The target is Centromere protein X.

Target sequence: MTSEINDQSLRRAPCFSHSGENMAEKDAEIRFKKETISKLLSSFFKEDKTRLSGDAVLLMAEMLKVFVQEAAVRSQKQADTEDCDQVDVEHFEKILPQLLLDF

Starting minibinder: SALEFLEELAEIAKEDPDKAERIAEKAEEMPVAYVAFLLFRKVAKAGSEEGIISFAKKKGKKQGVDMDAVLAAS

The two are predicted to dock like this:
């Protein structure tokens, strides 16, 4: 009876642990390619000849790693305050606005 | 992989940044790709390479990261 009314299976917002314990570990070690970072930054500048120095790209790669790590930490804290054993996307969504303001 | 997805978002963002953001938000890899996309969008407000470097150093220091050491290591 309750298994058919299980909204959690319908909403499917698992804590960062869907295969996610490996995901959190991989997030901590993710290194973005310089080419990917350069493409994304250039797309926002809209200049035909925008060339970013290796320094700018390198700092952005590190900033992104730090940002992702901080997002994971704050999401874990949010899940803990809600007595959730695992972090899920909804915890991340709750901390995201303040995270963006702090950066 | 999240990195390959982010590369495709970059190509889409050249033409339509709002579309890229919508796709990133709905993607199965949403936490990583969406976080990356939002940070890039925020940093792009700096408007220049010098602004990006200044932003990264300032915010890195605030988060306890020595960005000068990062540059020296690479």
């Amino acid at each position: 009876m309750t298994s058919e009314i299980n909204d959690q299976s319908l909403r499917r917002a698992p804590c960062f642990s869907h295969s996610g314990e490996n995901m959190a570990e991989k997030d901590a070690e993710i290194r973005f390619k310089k080419e990917t970072i350069s493409k994304l930054l250039s797309s926002f500048f809209k200049e035909d000849k925008t060339r970013l120095s290796g320094d700018a790209v390198l700092l952005m790669a590190e900033m992104l790693k730090v940002f992702v790590q901080e997002a994971a930490v704050r999401s874990q804290k949010q899940a803990d305050t809600e007595d959730c054993d695992q972090v899920d996307v909804e915890h991340f969504e709750k901390i995201l606005p303040q995270l963006l303001l702090d950066f | 992989s999240a990195l390959e997805f982010l590369e495709e978002l970059a190509e889409i963002a050249k033409e339509d940044p709002d579309k890229a953001e919508r796709i990133a938000e709905k993607a199965e890899e949403m936490p990583v790709a969406y976080v990356a996309f939002l940070l890039f969008r925020k940093v792009a407000k700096a408007g220049s390479e010098e602004g990006i470097i200044s932003f990264a150093k300032k915010k890195g220091k605030k988060q306890g990261v020595d960005m000068d050491a990062v540059l020296a290591a690479s």

All structures and binding changes described here are computational predictions, not experimental observations.

## Candidate 1: Lys14 and Val65

Per the model, tryptophan in place of Lys14, together with asparagine in place of Val65, probably lowers affinity for the target. In the starting binder, Lys14 rests against target Ser43, and the loop residue Val65 grazes target Glu62 and Val66. The variant cannot be placed reliably on the target, so neither substitution can be singled out. The starting design remains the baseline.

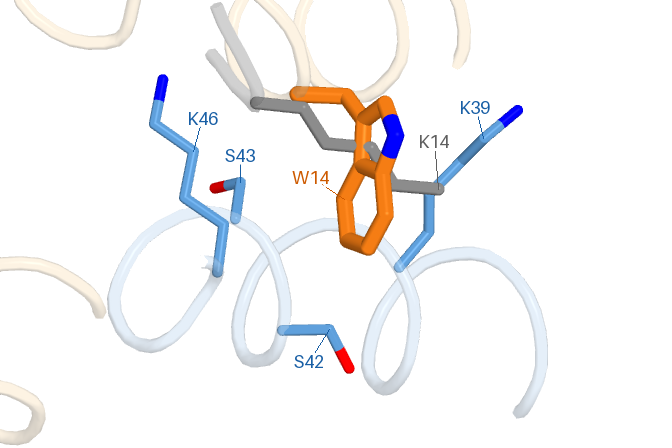
Tryptophan (orange) in place of binder Lys14 (gray), with target Lys39, Ser42, Ser43 and Lys46 in blue. Here and below, any dashes link polar atoms that lie close in one sampled model; the description keeps to bonds found in a majority of the models.

## Candidate 2: Ala13

The interaction between the target and the variant with methionine in place of Ala13 is predicted to be essentially unaffected. The alanine, in the binder's first helix, only brushes target Ser43, whereas methionine reaches target Phe44. This added hydrophobic contact brings no clear gain, and the baseline stays.

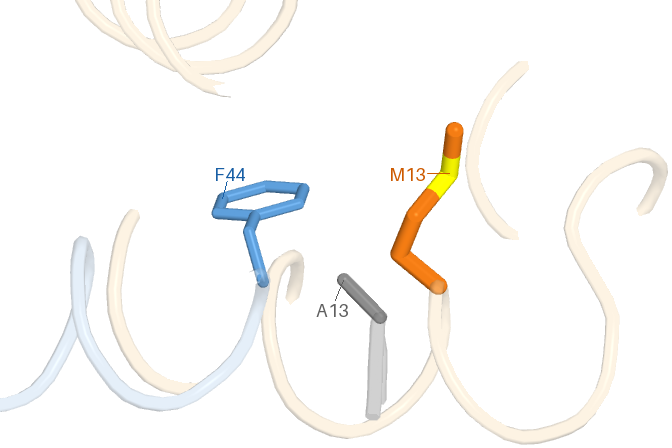
Methionine in place of binder Ala13, with target Phe44 and the old binder overlaid on the new pose.

## Candidate 3: Val70

As for isoleucine in place of Val70, the binder is expected to end up binding about as well as before. In the fifth helix, valine lies against target Glu62, and the larger isoleucine also meets target Leu58 and Leu59. Binder Val35 gains target Ala71, but binder Lys57 and Ser74 lose target Leu59 and Leu58, respectively. The packing seems merely redistributed, and Val70 is kept.

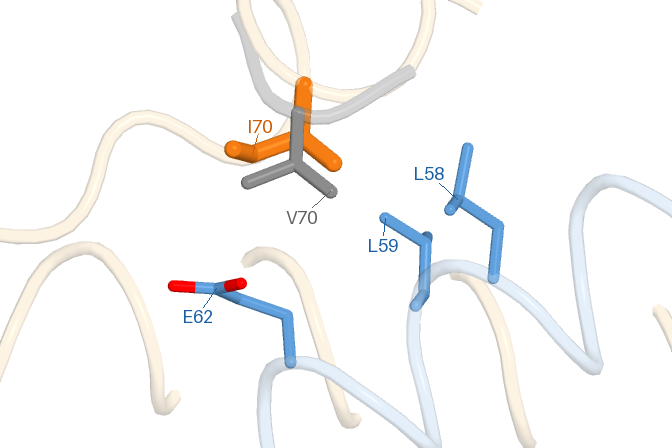
Isoleucine in place of binder Val70, with target Leu58, Leu59 and Glu62.

## Candidate 4: Lys42 and Gln63

Consider alanine in place of Lys42 with phenylalanine in place of Gln63, a pairing that tends to worsen predicted binding. Lys42, in the third helix, hydrogen-bonds to the backbone of target Leu100 and Phe103, while alanine makes no lasting contact. Phenylalanine keeps the glutamine's packing against target Val66 and Phe103 and adds Glu70.

Elsewhere, binder Leu39 gains target Phe103, while binder Val35 and Leu38 lose target Val68 and Leu96. The missing hydrogen bonds are a plausible cause, though the pair does not isolate them. Neither substitution is kept.

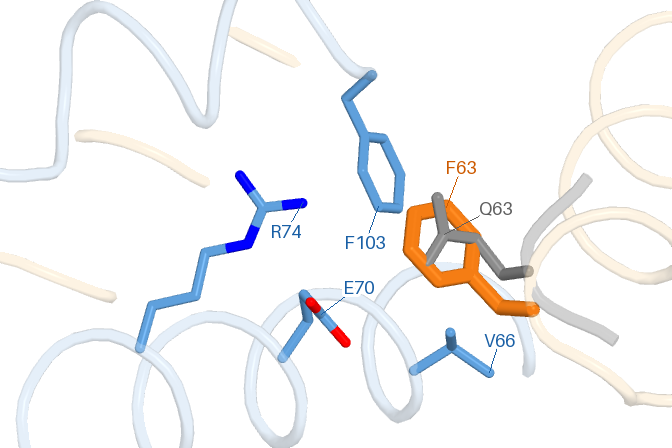
Phenylalanine in place of binder Gln63, with target Val66, Glu70, Arg74 and Phe103.

## Candidate 5: Leu39 and Arg41

Per the model, valine in place of Leu39 plus alanine in place of Arg41 probably reduces affinity. Both sit in the third helix, where Leu39 nestles among target Met60, Met63, Leu64 and Phe67, and Arg41 lies against target Phe44. Shorter side chains may fail to reach these hydrophobic surfaces, but the variant yields no trustworthy complex to confirm it. The baseline is unchanged.

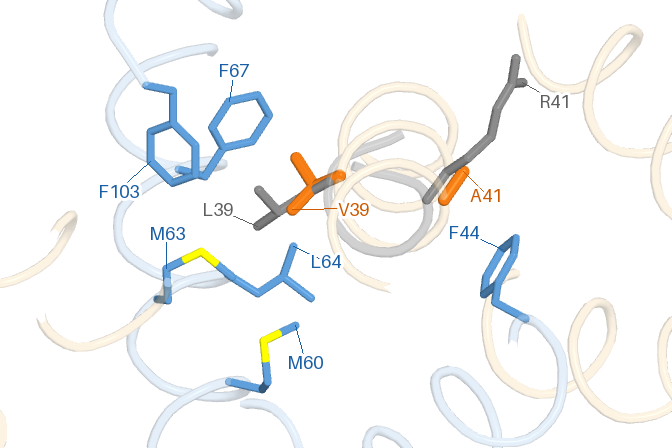
Valine in place of binder Leu39 and alanine in place of binder Arg41, with target Phe44, Met60, Met63, Leu64, Phe67 and Phe103.

## Candidate 6: Glu49

With methionine in place of Glu49, the modelled interaction is about the same. The glutamate, in the fourth helix, hydrogen-bonds to the side chain and backbone of target Ser53. Methionine gives up those bonds but packs against target Phe45, Leu52 and Ser53, and binder Ile53 picks up target Asp55. Nonpolar packing appears to offset the polar loss. The baseline keeps Glu49.

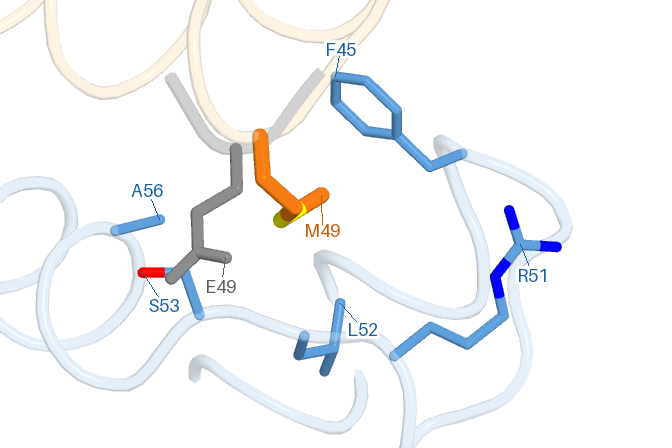
Methionine in place of binder Glu49, with target Phe45, Arg51, Leu52, Ser53 and Ala56.

## Candidate 7: Leu71

As for tryptophan in place of Leu71, the binder ends up with weaker predicted binding. The leucine, in the fifth helix, sits against target Asp55 and Leu59. With tryptophan the binding arrangement becomes uncertain, perhaps because the rigid indole ring is too bulky for this spot. Leu71 stays.

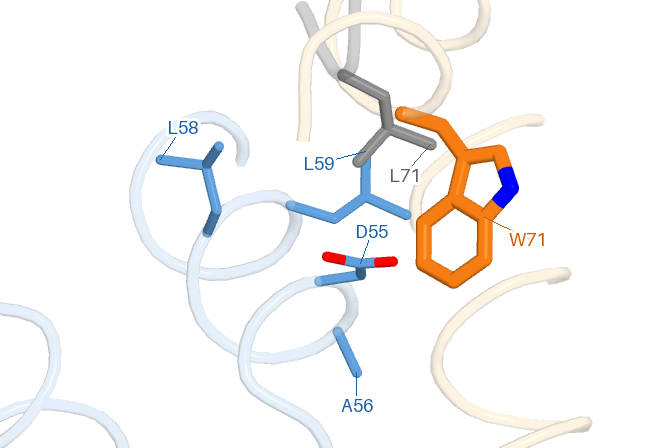
Tryptophan in place of binder Leu71, with target Asp55, Ala56, Leu58 and Leu59.

## Candidate 8: Ile52

Consider arginine in place of Ile52, which is computed to make binding far worse. The isoleucine, in the fourth helix, tucks against target Phe45 and Met60, and no dependable complex emerges once it is replaced. The likely problem is a long, charged side chain in a hydrophobic site, where it would shed water without finding a partner. The baseline stands.

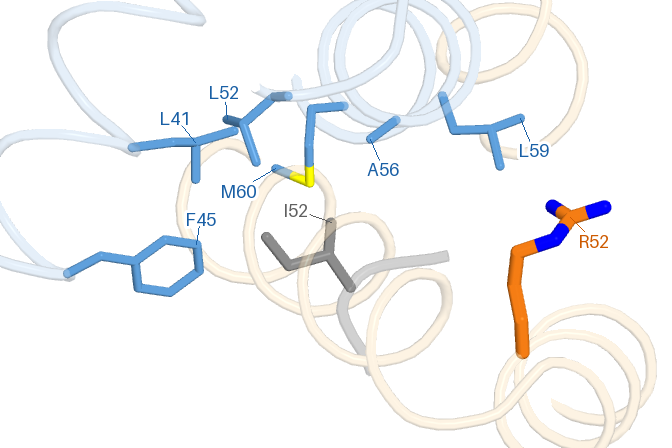
Arginine in place of binder Ile52, overlaid on the earlier design's pose, with target Leu41, Phe45, Leu52, Ala56, Leu59 and Met60.

## Candidate 9: Pro17 and Lys42

Per the model, phenylalanine in place of Pro17 with isoleucine in place of Lys42 probably lowers affinity. Pro17, in the second helix, only skims target Phe44, while Lys42 hydrogen-bonds to the backbone of target Leu100 and Phe103, which an isoleucine side chain cannot do. The variant's placement is unresolved. As in candidate 4, suspicion falls on losing the lysine, but again a second substitution clouds the comparison. Neither is carried forward.

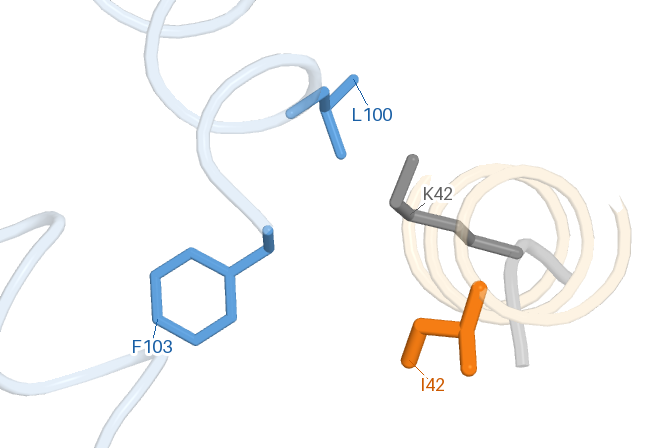
Isoleucine in place of binder Lys42, overlaid on the earlier design's pose, with target Leu100 and Phe103.

## Candidate 10: Leu3 and Lys14

With tryptophan in place of Leu3 and histidine in place of Lys14, the predicted interaction is largely unaffected. Both lie in the first helix. Leucine meets only target Phe32, while tryptophan also spreads over target Ile30, Leu64 and Val68. Histidine, however, retains little of the lysine's contact with target Ser43, and binder Ala10 loses target Lys39. The effects may cancel, or each may be small. The baseline stays.

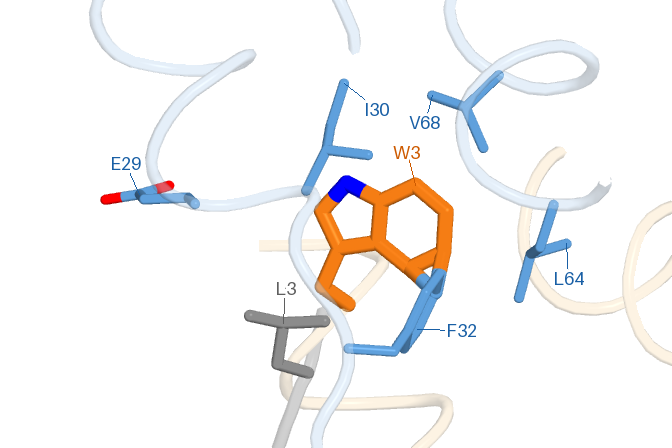
Tryptophan in place of binder Leu3, with target Glu29, Ile30, Phe32, Leu64 and Val68 and the old binder overlaid on the new pose.

## Candidate 11: Phe37 and Val65

As for tryptophan in place of Phe37 with asparagine in place of Val65, the binder is predicted to end up binding worse. Phe37, in the third helix, leans on target Phe44, and Val65 lightly touches target Glu62 and Val66. The variant's own contacts are too uncertain to interpret. Asparagine is shared with candidate 1, but each time it comes with a tryptophan that could equally be responsible. Both substitutions are dropped.

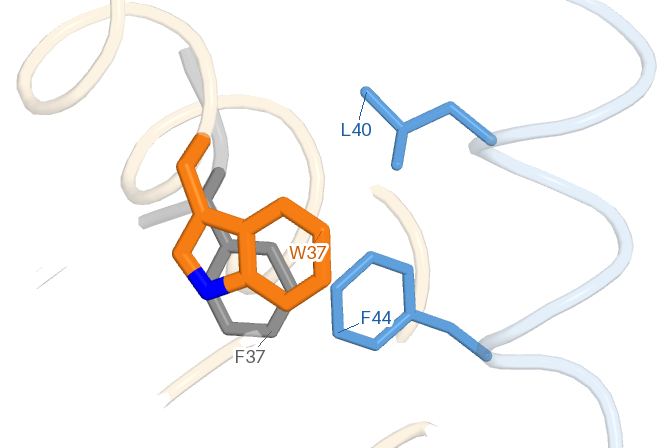
Tryptophan in place of binder Phe37, with target Leu40 and Phe44.

## Candidate 12: Ala56

Consider leucine in place of the binder's Ala56, which tends to improve modelled binding. From the fourth helix, alanine reaches only target Leu59, whereas leucine extends to target Met60 and Met63 as well. Binder Val35, Ala36 and Ile52 lose target Val68, Leu64 and Met60, respectively, but filling the space beside the flexible methionines seems to outweigh this. The variant becomes the baseline.

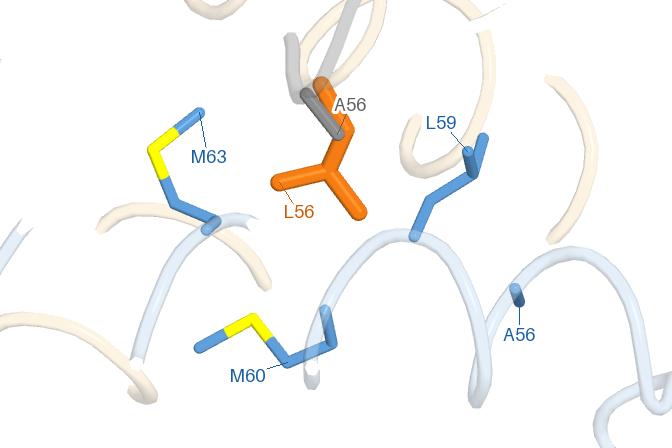
Leucine in place of binder Ala56, with target Ala56, Leu59, Met60 and Met63.

## Candidate 13: Phe40 and Glu49

Per the model, threonine in place of Phe40 with aspartate in place of Glu49 probably boosts affinity. Phe40, in the third helix, contacts target Ile37, Leu40, Leu41, Met60 and Leu64. The smaller threonine keeps target Leu40 and Leu41 and adds Phe44. Aspartate preserves the glutamate's packing against target Leu52 and Ser53 and its hydrogen bonds to Ser53.

Elsewhere, binder Pro31, Val32 and Tyr34 gain target Met23, Val68 and Phe92, while binder Val43 loses target Leu41. Removing the ring may let the third helix seat better, but neither substitution can be credited alone. Both join Leu56 in the baseline.

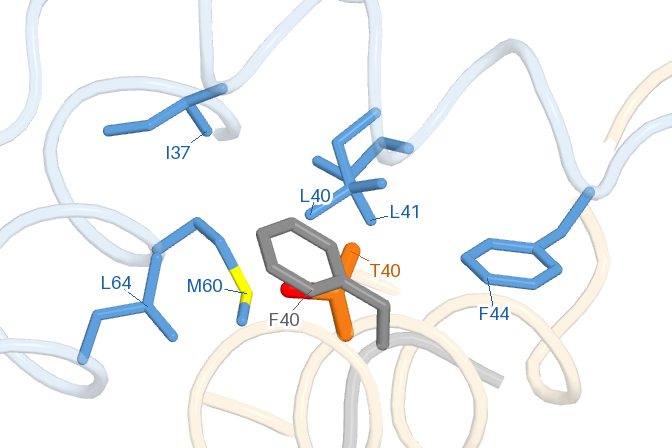
Threonine in place of binder Phe40, with target Ile37, Leu40, Leu41, Phe44, Met60 and Leu64.

## Candidate 14: Val65

The computed interaction between the target and the variant with methionine in place of Val65 is little changed. From its loop, valine contacts target Val66, and methionine adds target Glu62 and Met63. Binder Met67 loses those same partners, however, and binder Thr40 loses target Phe44. One methionine seems to take over the other's work, and Val65 is retained.

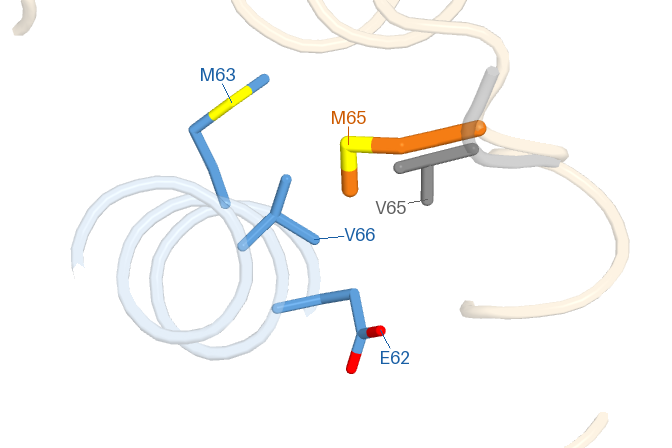
Methionine in place of binder Val65, with target Glu62, Met63 and Val66.

## Candidate 15: Leu3

As for aspartate in place of Leu3, the binder is expected to end up binding better. Aspartate keeps the leucine's contact with target Phe32 and adds hydrogen bonds to target Thr36 and the backbone of target Lys33. Binder Glu7 gains target Lys39, while binder Leu6 loses target Leu40. Since the extra packing from tryptophan brings no net gain in candidate 10, albeit alongside another substitution, this site may reward a hydrogen-bond acceptor more than bulk. Asp3 enters the baseline.

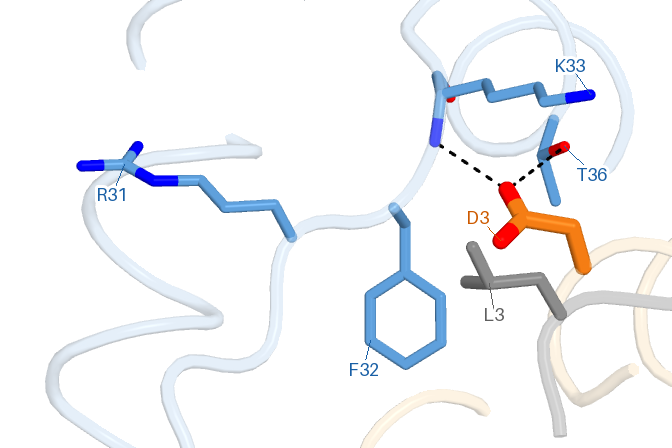
Aspartate in place of binder Leu3, with target Arg31, Phe32, Lys33 and Thr36.

## Candidate 16: Ser74

Consider tryptophan in place of Ser74, which tends to weaken predicted binding. At the binder's C-terminus, either side chain contacts only target Leu58, so the large ring finds no new partner. Binder Pro31 also loses target Met23, but the contacts do not clearly explain the decline. Ser74 stays.

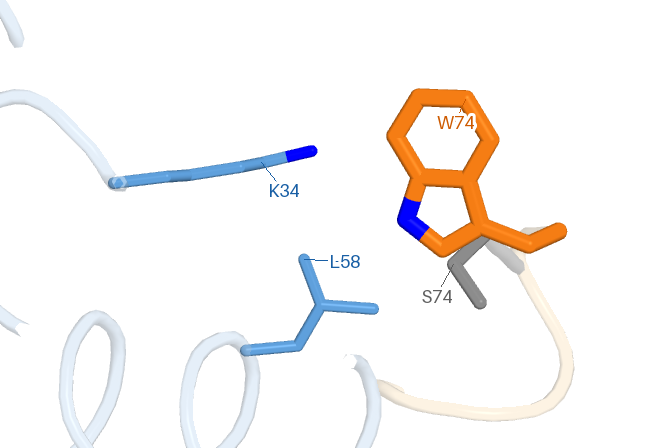
Tryptophan in place of binder Ser74, with target Lys34 and Leu58.

## The resulting design

The best design is candidate 15, which carries Asp3, Thr40, Asp49 and Leu56. It is predicted to bind far better than the start, and its interface is modelled with confidence.

Final sequence: SADEFLEELAEIAKEDPDKAERIAEKAEEMPVAYVAFLLTRKVAKAGSDEGIISFLKKKGKKQGVDMDAVLAAS

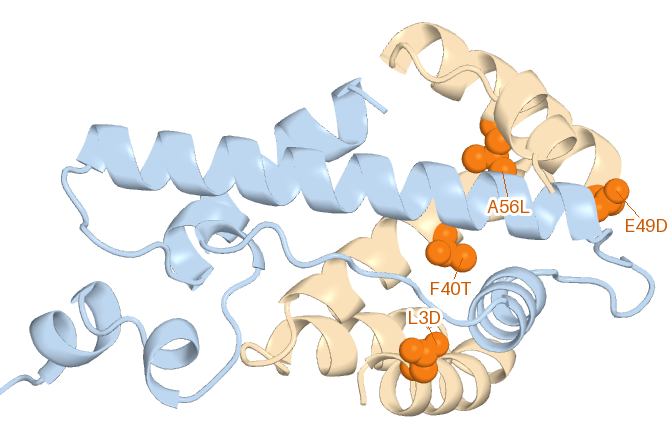
The whole final complex, with the target in pale blue, the binder in pale orange and the side chains that differ from the start as orange spheres.

## What this target wants

The predictions favor a hydrophobic core supplied by the binder's third and fourth helices. Binder Leu39 and Leu56 cover target Met60 and Met63, Ile52 meets target Phe45, and Phe37 meets target Leu40 and Phe44. Binder Tyr34, Val35 and Leu38 extend this surface across target Phe92, Leu96 and Leu100. Single substitutions most clearly support medium-sized aliphatic side chains at binder positions 52, 56 and, in the fifth helix, 71. At position 40, a small threonine is favored, at least alongside Asp49.

Around that core, the predictions favor hydrogen bonds from binder Asp3 to target Lys33 and Thr36, and probably from binder Lys42 to the target's C-terminal backbone. Binder Asp49 bonds to target Ser53, although nonpolar packing is also tolerated there.

The clearest thing to avoid is arginine, and presumably any charge, at binder position 52, followed by tryptophan at 71 or 74. Paired substitutions also caution against removing Lys42, shortening Leu39 and Arg41 together, or combining Asn65 with tryptophan at 14 or 37. Extra hydrophobic reach at 13, 65 or 70 leaves predicted binding about where it is.